Tuning an antibody against an acidic face of Immunity protein 30

Our starting design is an antibody Fv, modelled against an acidic patch of loops and helices on Immunity protein 30 from Marininema mesophilum. All structures and outcomes here are computed, with each change judged by its predicted interface, and none is measured.

The target, possibly one domain of the protein: MYLEIGWPDFFKRGNEMIDSMDLIKELKDISLLETEDQCIKFEEIFAELYKRDDAKEYLEDLLEVFDDDVEAEEVMWSLLHYIETMPLHLLYKKILFKIEYLLNNAEYWTETIHYRMLNDDEAREVYKILFDDSNDQTKSLVKDLLNKIKNEDAVRFESKVDYVLGE

The starting design, numbered sequentially along each chain: VH: EVQLQESGPSLVKPSQTLSLTCSVTGDSVTKHGMSWIRKFPGNKLEYMGYIKRSGGARYHPSLKSRISITRDTSKNQHYLQLSSVTTEDTATYYCANRHHQYWGEGTLVTVSA VL: DIVLTQSPATLSVTPGDSVSLSCRASQSIGNMLHWYQQKSHESPRLLIKYATMLESGIPSRFSGSGSGTDFTLSINSVETEDFGMYFCQQSVWGPRTFGGGTKLEIK

This is the structural model for those sequences.
């Protein structure tokens, strides 16, 4: 179900647009996607946010939509691909700022984001710069995460993890 | 590392309730979602259901009337109960984490009179 | 219900051969397809997630391809440790299901 049945009317009533932050709050409220109706609603809201192209302004709140309990994982992949269209410096700055929240609520998706970062030369370089500039608590959390990745697959990731961590 | 181990009876009589335990070790997290999968004779796999990290459970529709998946976070354990079993429930039962990165060794349960 | 059809049912090969295993879905499942290996007397092991992503610790001779309804697991230069059963599994919203499996055996 696409915008046709109420999308323009729902999001543009009178002369006022529904605030993008209110749409993100709704995404968070339905993020577990336990029913077909919730999946449809999520897709409708996400399509509207995508059209607005103002994700840079609310990237921190978008990151909070990730959740390891989400039933429809294809929606989490859509979200992941969307945030990866952001400027890498902005993306990883916000991920590092939210790292404790992400590890507590969305560890699986946080690992996936970092797996993909390690496999991209430009992303890895940007991430290292931001990691080096992070506070001690953030560095400790990231070190634990990246060492877990290294320990699970040293053949692919040891040199990449060691590079980011400065080891 | 994370390890999972199934335990419970190896023989159950028809009409009884099958009860299995999945014990998790090697990680302090009882917060991971947990799945139950079974393998029938003839190599057919069936996804039975799972329990979310939040505690909500989802079940395969064909089992919904007979299945319960629960947990005890203080013991770091998850449980499967399957009521009213028949010989068609004879299978090897596995627990796995929600994303199936870690599996238990499996336990064979035979349903026989 | 989404039905996954795996073919062939059995594939006999010599170590060193390269092979492809097929999984076909009864309706589009995007990239929500996963591949597992199960050797005799062992638990299933996740090989490929989301159609193409190699799981941590899985040798690079394994790869996955496809999207929508047609998916392939490829093994480049089969090793003796690779013989066993291979299953696909879909995770689209709704009941998760497994394919019937392909047996990879030594020729």
């Amino acid at each position: 179900m696409y915008l046709e049945i109420g999308w323009p009317d729902f999001f543009k009533r009178g002369n006022e647009m529904i605030d993008s932050m209110d749409l993100i709050k709704e995404l968070k409220d339905i993020s577990l996607l336990e029913t077909e109706d919730q999946c449809i609603k999520f897709e409708e809201i996400f399509a509207e946010l995508y059209k607005r192209d103002d994700a840079k302004e609310y990237l921190e709140d978008l990151l909070e939509v990730f959740d390891d309990d989400v039933e429809a994982e294809e929606v989490m992949w859509s979200l992941l691909h969307y945030i990866e269209t952001m400027p890498l410096h902005l993306l990883y700055k916000k991920i590092l700022f939210k790292i404790e929240y992400l590890l507590n609520n969305a560890e699986y998706w946080t690992e996936t984001i970092h797996y993909r970062m390690l496999n991209d030369d430009e992303a890895r370089e940007v991430y290292k710069i931001l990691f080096d500039d992070s506070n001690d608590q953030t560095k400790s959390l990231v070190k634990d995460l990246l060492n877990k990745i290294k320990n699970e697959d040293a053949v692919r990731f040891e040199s990449k993890v060691d590079y980011v961590l400065g080891e | 590392e994370v390890q999972l181990q199934e335990s419970g009876p190896s023989l159950v009589k028809p009409s009884q309730t099958l009860s299995l335990t999945c014990s998790v070790t090697g990680d302090s997290v009882t917060k991971h979602g947990m799945s139950w999968i079974r393998k029938f004779p003839g190599n057919k796999l069936e996804y039975m259901g799972y329990i979310k990290r939040s505690g909500g459970a989802r079940y395969h529709p064909s089992l919904k009337s007979r299945i319960s998946i629960t947990r005890d976070t203080s013991k770091n354990q998850h449980y499967l109960q399957l009521s009213s079993v028949t010989t068609e429930d004879t299978a090897t039962y596995y627990c796995a984490n929600r994303h199936h990165q870690y599996w238990g060794e499996g336990t064979l349960v035979t349903v026989s009179a | 219900d989404i039905v996954l059809t795996q073919s062939p049912a059995t594939l006999s090969v010599t170590p060193g051969d390269s092979v492809s295993l097929s999984c076909r879905a009864s309706q589009s499942i995007g990239n929500m397809l996963h591949w597992y290996q199960q050797k005799s007397h062992e638990s299933p092991r996740l090989l490929i997630k989301y159609a193409t992503m190699l799981e941590s610790g899985i040798p690079s001779r394994f790869s996955g391809s496809g999207s929508g309804t047609d998916f392939t697991l490829s093994i480049n230069s089969v090793e003796t440790e690779d013989f066993g059963m291979y299953f696909c599994q879909q995770s689209v919203w709704g009941p998760r299901t497994f394919g019937g499996g392909t047996k990879l055996e030594i020729k």

The heavy chain brings K52, R53 and R58 to the target's acidic loop residues E34, D67, D69 and E71. Light-chain M32, Y50 and M53 gather around target W77, while light-chain W93 lies between the target's stretch from L33 to C39 and its E71 and A72. This design is the current lead as we begin.

The first variant is heavy-chain H99R + light-chain M53I. H99 hydrogen-bonds to target E73 and rests against Y108, and M53 touches target W77 and Y115. Predicted affinity falls sharply. R99 forms a salt bridge with E73, but I53 has no lasting contact, and the lost packing may outweigh the new charge pair.

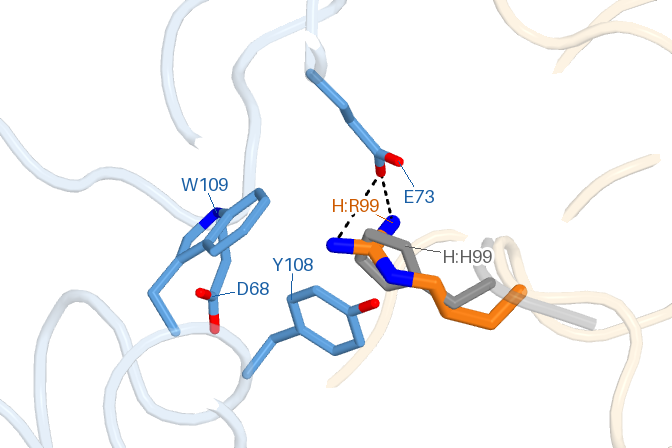
Heavy-chain H99R near target E73 and Y108, with the old side chain gray, the new one orange and target residues blue. These views use one predicted model apiece and draw its polar contacts as dashes; some don't hold up in repeat predictions, and the text doesn't count them.

Next comes heavy-chain R98K + H99F + light-chain W93F. R98 bonds to the target backbone at D69 and V70, H99 to target E73, and W93 covers its broad patch. The predicted effect is strongly negative. No reliable pose emerges, so we have no contacts to explain it.

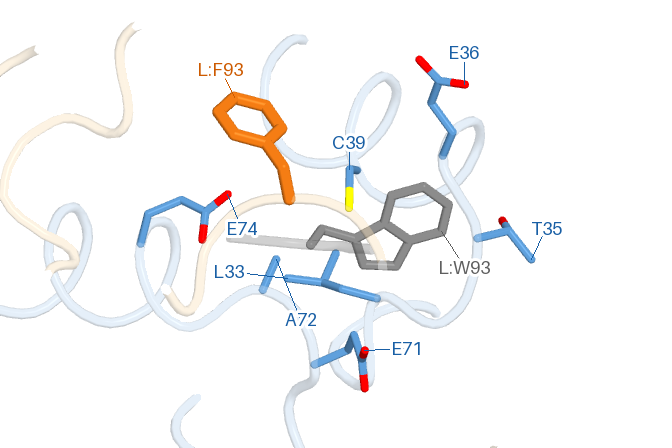
Light-chain W93F, laid onto the earlier pose, near target E36, C39 and A72.

Now take light-chain E55L + S56H + S91A. The E55 backbone bonds to target R156, S56 touches target E152, and S91 grazes target E73. This variant underperforms badly in silico. H56 lies against Y115, but L55 only brushes R156 and A91 makes no stable contact. Light-chain L54 and Y50 also lose bonds to target R156 and Y108, suggesting that the whole loop sits less well.

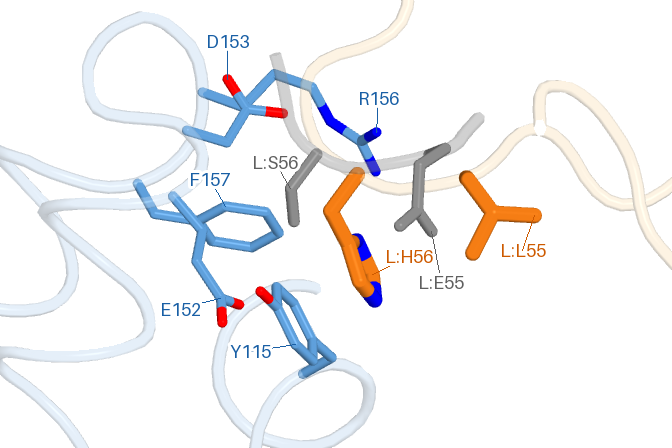
Light-chain S56H and E55L near target Y115, E152 and R156.

Consider heavy-chain Y50K + K52Y + Y102V + light-chain L54T. Y50 skims target E71, K52 pairs with target E34, Y102 bonds to target E152, and the L54 backbone bonds to target Y115 and R156. The combination is predicted to be highly deleterious. The model finds no convincing placement, perhaps because widely separated anchors change together.

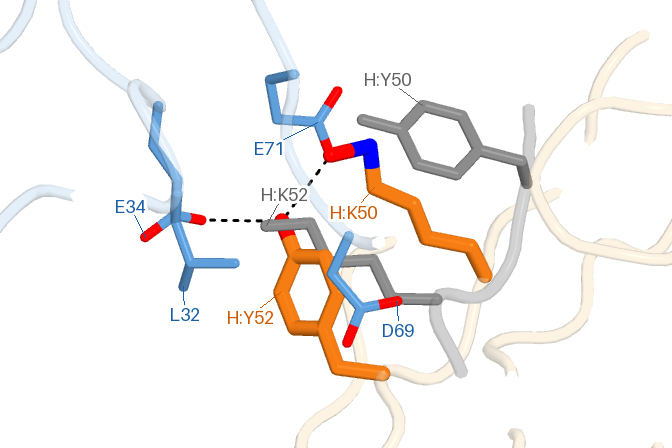
Heavy-chain K52Y and Y50K near target E34, D69 and E71.

In heavy-chain S54I + R58L, we replace a serine that hydrogen-bonds to target D69 and an arginine that pairs with target E71. Predicted affinity falls. L58 lies against E34 and E71, while I54 hardly reaches the target. Hydrocarbon side chains are probably poor partners for these carboxylates.

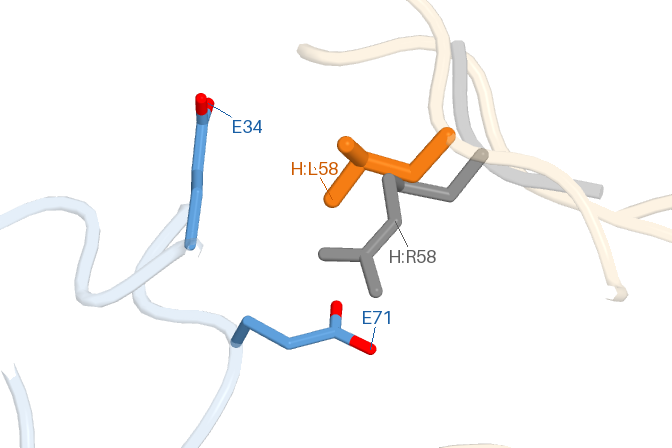
Heavy-chain R58L beside target E34 and E71.

Then we have heavy-chain K52R + light-chain G94K, where K52 pairs with target E34 and G94 lightly touches target E71. The predicted effect is negative. R52 keeps its salt bridge and K94 reaches both E34 and E71, but heavy-chain R53 and R58 lose their bridges to target D67 and E71. The larger side chains may displace existing partners.

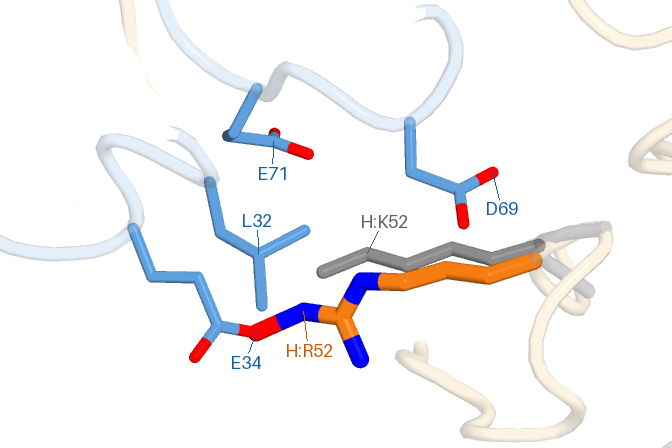
Heavy-chain K52R near target L32, E34 and D69.

Heavy-chain H99F + light-chain W93M revisits the histidine at target E73 and Y108 and the tryptophan at target C39 and A72. In silico, it underperforms by a wide margin. The pose is too uncertain to show why.

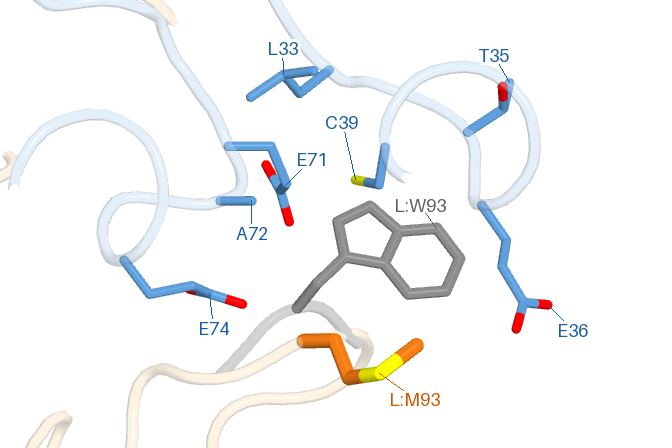
Light-chain W93M, laid onto the earlier pose, near target C39, E71 and A72.

We turn to heavy-chain R58N + light-chain M53V + S56E + W93N. On the target, R58 pairs with E71, M53 touches W77 and Y115, S56 touches E152, and W93 spans the patch around C39. Predicted affinity drops steeply. Again there is no trustworthy pose, though an acid near E152 and less hydrophobic packing are plausible costs.

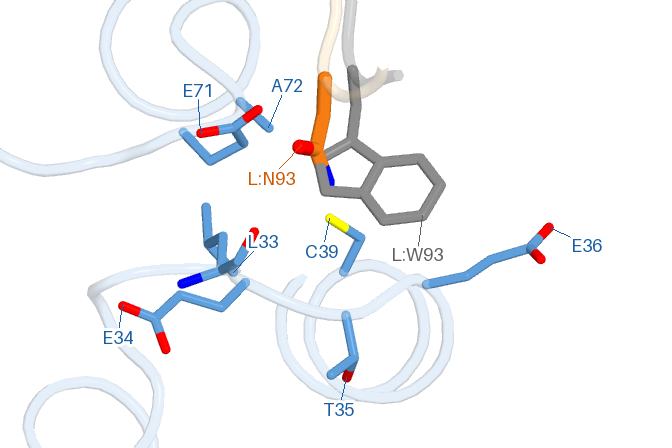
Light-chain W93N, laid onto the earlier pose, near target T35, C39 and E71.

The next variant is heavy-chain H32K + light-chain N31F. H32 hydrogen-bonds to target E107, and N31 has no regular partner. The pair is predicted to be beneficial and becomes the current lead. K32 makes a salt bridge with E107, despite the nearby positive charge of target K148, and F31 settles against target W77. Either the charge pair or the aromatic packing could account for the gain.

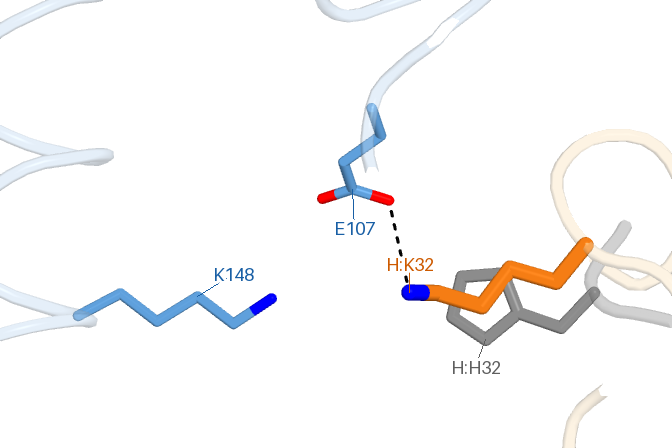
Heavy-chain H32K with target E107 and K148.

On that lead we try heavy-chain S54R + H99F. S54 bonds to target D69, and H99 sits at target E73 and Y108. Predicted affinity rises, and both substitutions are carried forward. R54 bridges to target D67 and D69 and touches L32, while F99 fits against target D68, E73 and Y108. Heavy-chain R98 and light-chain R96 now pair with E73, which may compensate for the histidine's lost bond. Notice that H99F also appeared in variants that fared very poorly, so its company seems to matter.

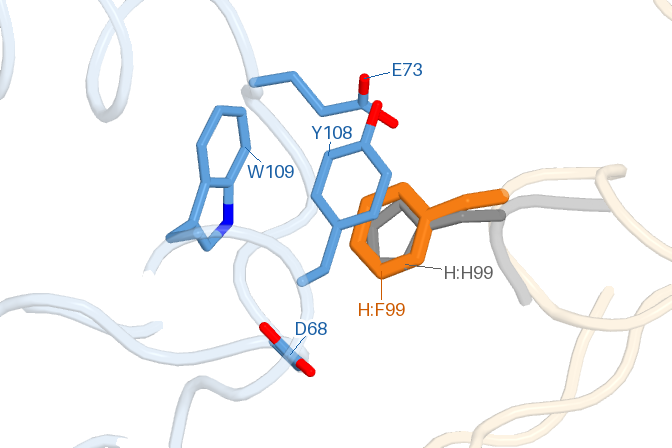
Heavy-chain H99F among target D68, E73 and Y108.

Now comes heavy-chain R98K + light-chain W93M. R98 bonds to the target's V70 backbone and pairs with E73, while W93 contacts target L33, C39, A72 and their neighbors. The change is predicted to be neutral, and the current lead stays. K98 keeps the backbone bond without the salt bridge, and M93 touches target E34, T35 and E71. Contacts added since the start may make these positions more forgiving.

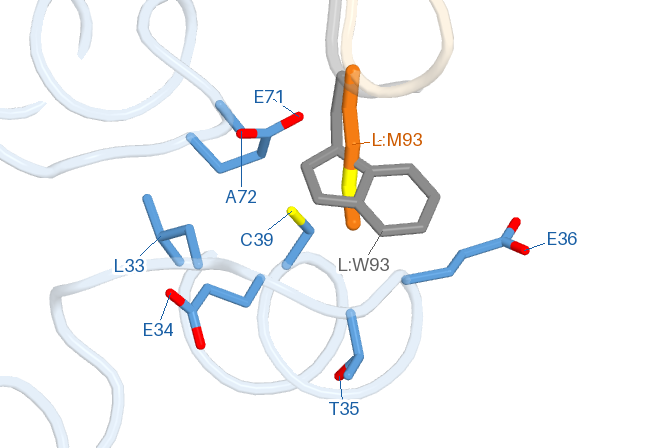
Light-chain W93M near target E34, T35 and E71.

Heavy-chain R53T + R54K + F99R alters the arginine at target D67 and N105, the arginine at target D67 and D69, and the phenylalanine against target Y108. The variant underperforms in silico. T53 and K54 both bond to D69, but neither forms a salt bridge. R99 pairs with target E73, while heavy-chain R98 and light-chain R96 stop doing so. The likely costs are a looser hold on D67 and competition for E73.

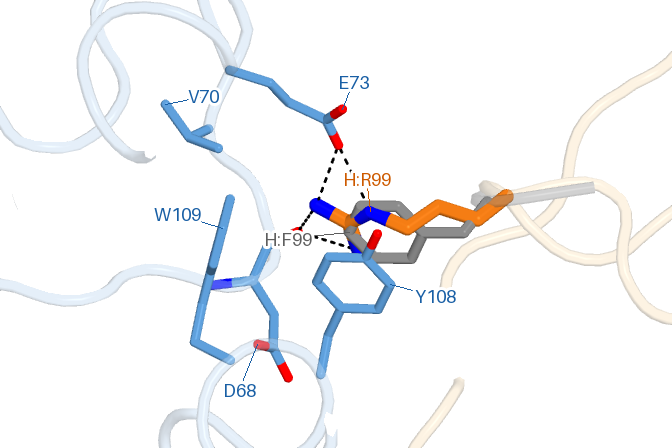
Heavy-chain F99R near target D68, E73 and Y108.

Next is heavy-chain R58K + light-chain V92L. R58 pairs with target E71 and bonds to the E34 backbone, and V92 makes no consistent contact. Predicted affinity is about unchanged, so neither substitution is kept. K58 preserves the salt bridge and L92 just reaches target E74, which suggests a fairly even exchange.

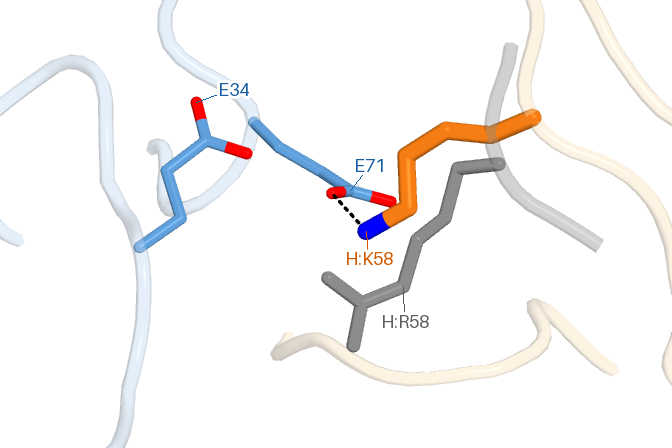
Heavy-chain R58K beside target E34 and E71.

Take heavy-chain K31R + R58K + light-chain P95Q. K31 grazes target N104, R58 holds target E34 and E71, and P95 has no stable contact. The predicted effect is positive, making this the current lead. R31 reaches target E107 with a salt bridge, and K58 retains E71. Q95 finds no partner, but nearby light-chain W93 shifts toward target E74. Since R58K was part of a neutral variant, the new bridge or this shift is the likelier explanation.

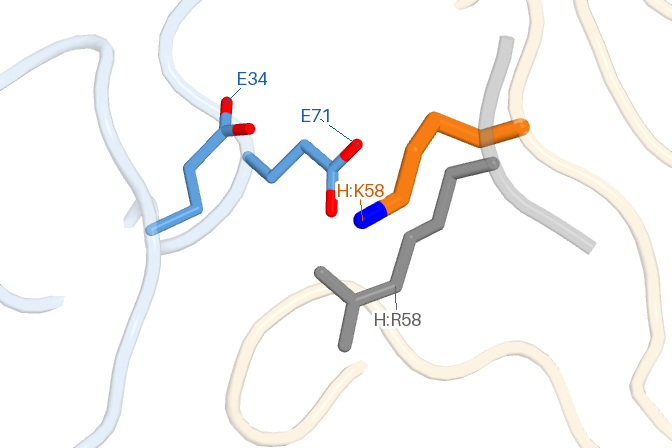
Heavy-chain R58K with target E34 and E71.

We move to heavy-chain M34W + R98K + light-chain V92L + W93M. M34 has no lasting target contact, R98 bonds to the target backbone at D68 and V70 and pairs with E73, V92 brushes target E74, and W93 touches target C39, A72, E74 and V75. This variant outperforms the current lead in silico and replaces it. K98 keeps the backbone bonds, L92 rests on E74, and M93 retains C39, A72 and a backbone bond to E74. Closer packing around E74 may help, even as heavy-chain K58 loses its bridge to target E71. W34 stays off the interface, and the contacts don't reveal its part.

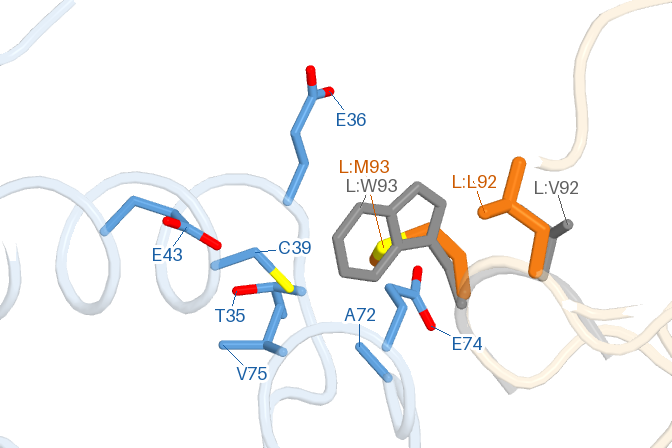
Light-chain W93M and V92L near target C39, A72 and E74.

Consider now heavy-chain R53W + light-chain Y50F + S56N. R53 pairs with target D67 and bonds to the N105 backbone, Y50 hydrogen-bonds to target E73 and Y108, and S56 to target Y115. The predicted effect is severely negative. N56 adds contacts with target E152 and F157, but W53 cannot form the salt bridge and F50 lacks the hydroxyl. Those polar losses probably dominate.

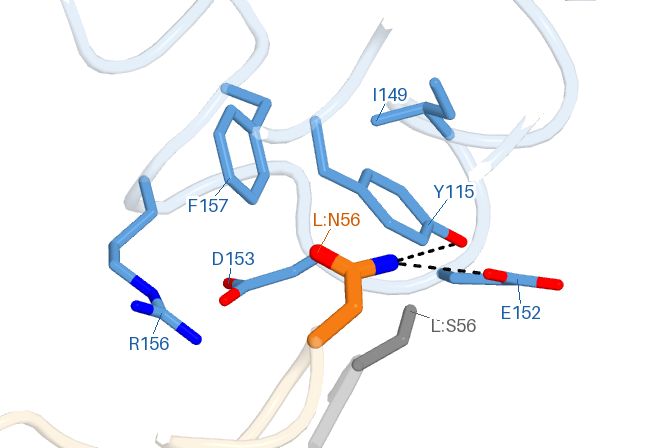
Light-chain S56N near target Y115, E152 and F157.

Another variant is heavy-chain S28L + R54K + light-chain T52S + Q95K. Only R54 has firm target contacts, with L32, D67 and D69. The predicted effect is negligible, and the current lead stands. K54 keeps just a backbone bond to D69, and the other new residues remain unengaged. Heavy-chain R53 gains a salt bridge to D69, possibly covering the loss.

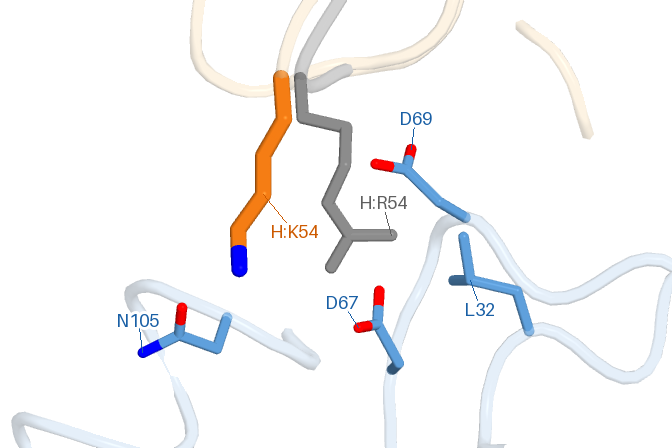
Heavy-chain R54K near target L32, D67 and D69.

The best design overall is therefore heavy-chain K31R + H32K + M34W + S54R + R58K + R98K + H99F with light-chain N31F + V92L + W93M + P95Q. Its interface is modelled confidently, and it far outperforms the start in silico.

Its sequence: VH: EVQLQESGPSLVKPSQTLSLTCSVTGDSVTRKGWSWIRKFPGNKLEYMGYIKRRGGAKYHPSLKSRISITRDTSKNQHYLQLSSVTTEDTATYYCANKFHQYWGEGTLVTVSA VL: DIVLTQSPATLSVTPGDSVSLSCRASQSIGFMLHWYQQKSHESPRLLIKYATMLESGIPSRFSGSGSGTDFTLSINSVETEDFGMYFCQQSLMGQRTFGGGTKLEIK

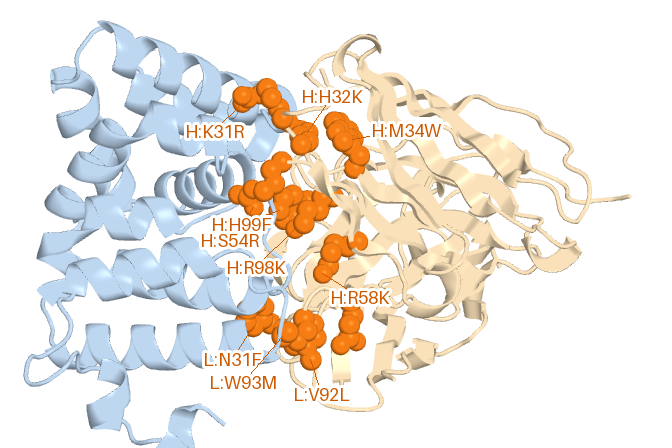
The final complex, with the target pale blue, the binder pale orange and side chains that differ from the start as orange spheres.

So what does this target want? Substitutions always came in groups, so these are inferences. The predictions favor positive side chains placed at particular acids: heavy-chain K32 at target E107, K52 at E34, R53 and R54 at D67 and D69, and light-chain R96 at E73. Heavy-chain positions 58 and 98 accept lysine or arginine, and position 54 tolerates lysine when R53 remains.

They also favor packing around target W77, Y108 and E74, supplied by heavy-chain F99 and light-chain F31, M32, M53 and L92, with light-chain Y50 adding its hydroxyl bonds. Light-chain position 93 suits a sizeable hydrophobic residue near target C39 and A72, though methionine works only in the later backgrounds. The backbone of light-chain residues 54 to 57 holds target R156 and D153.

The predictions disfavor replacing heavy-chain R53 with an uncharged residue, putting hydrocarbon side chains at heavy-chain 54 and 58 together, and swapping light-chain M53 for a short, branched one. Every variant that changed light-chain S56 also fared poorly. Finally, avoid adding charge indiscriminately: arginine at heavy-chain 99 and lysine at light-chain 94 both reach target acids, yet appear only in variants with lower predicted affinity.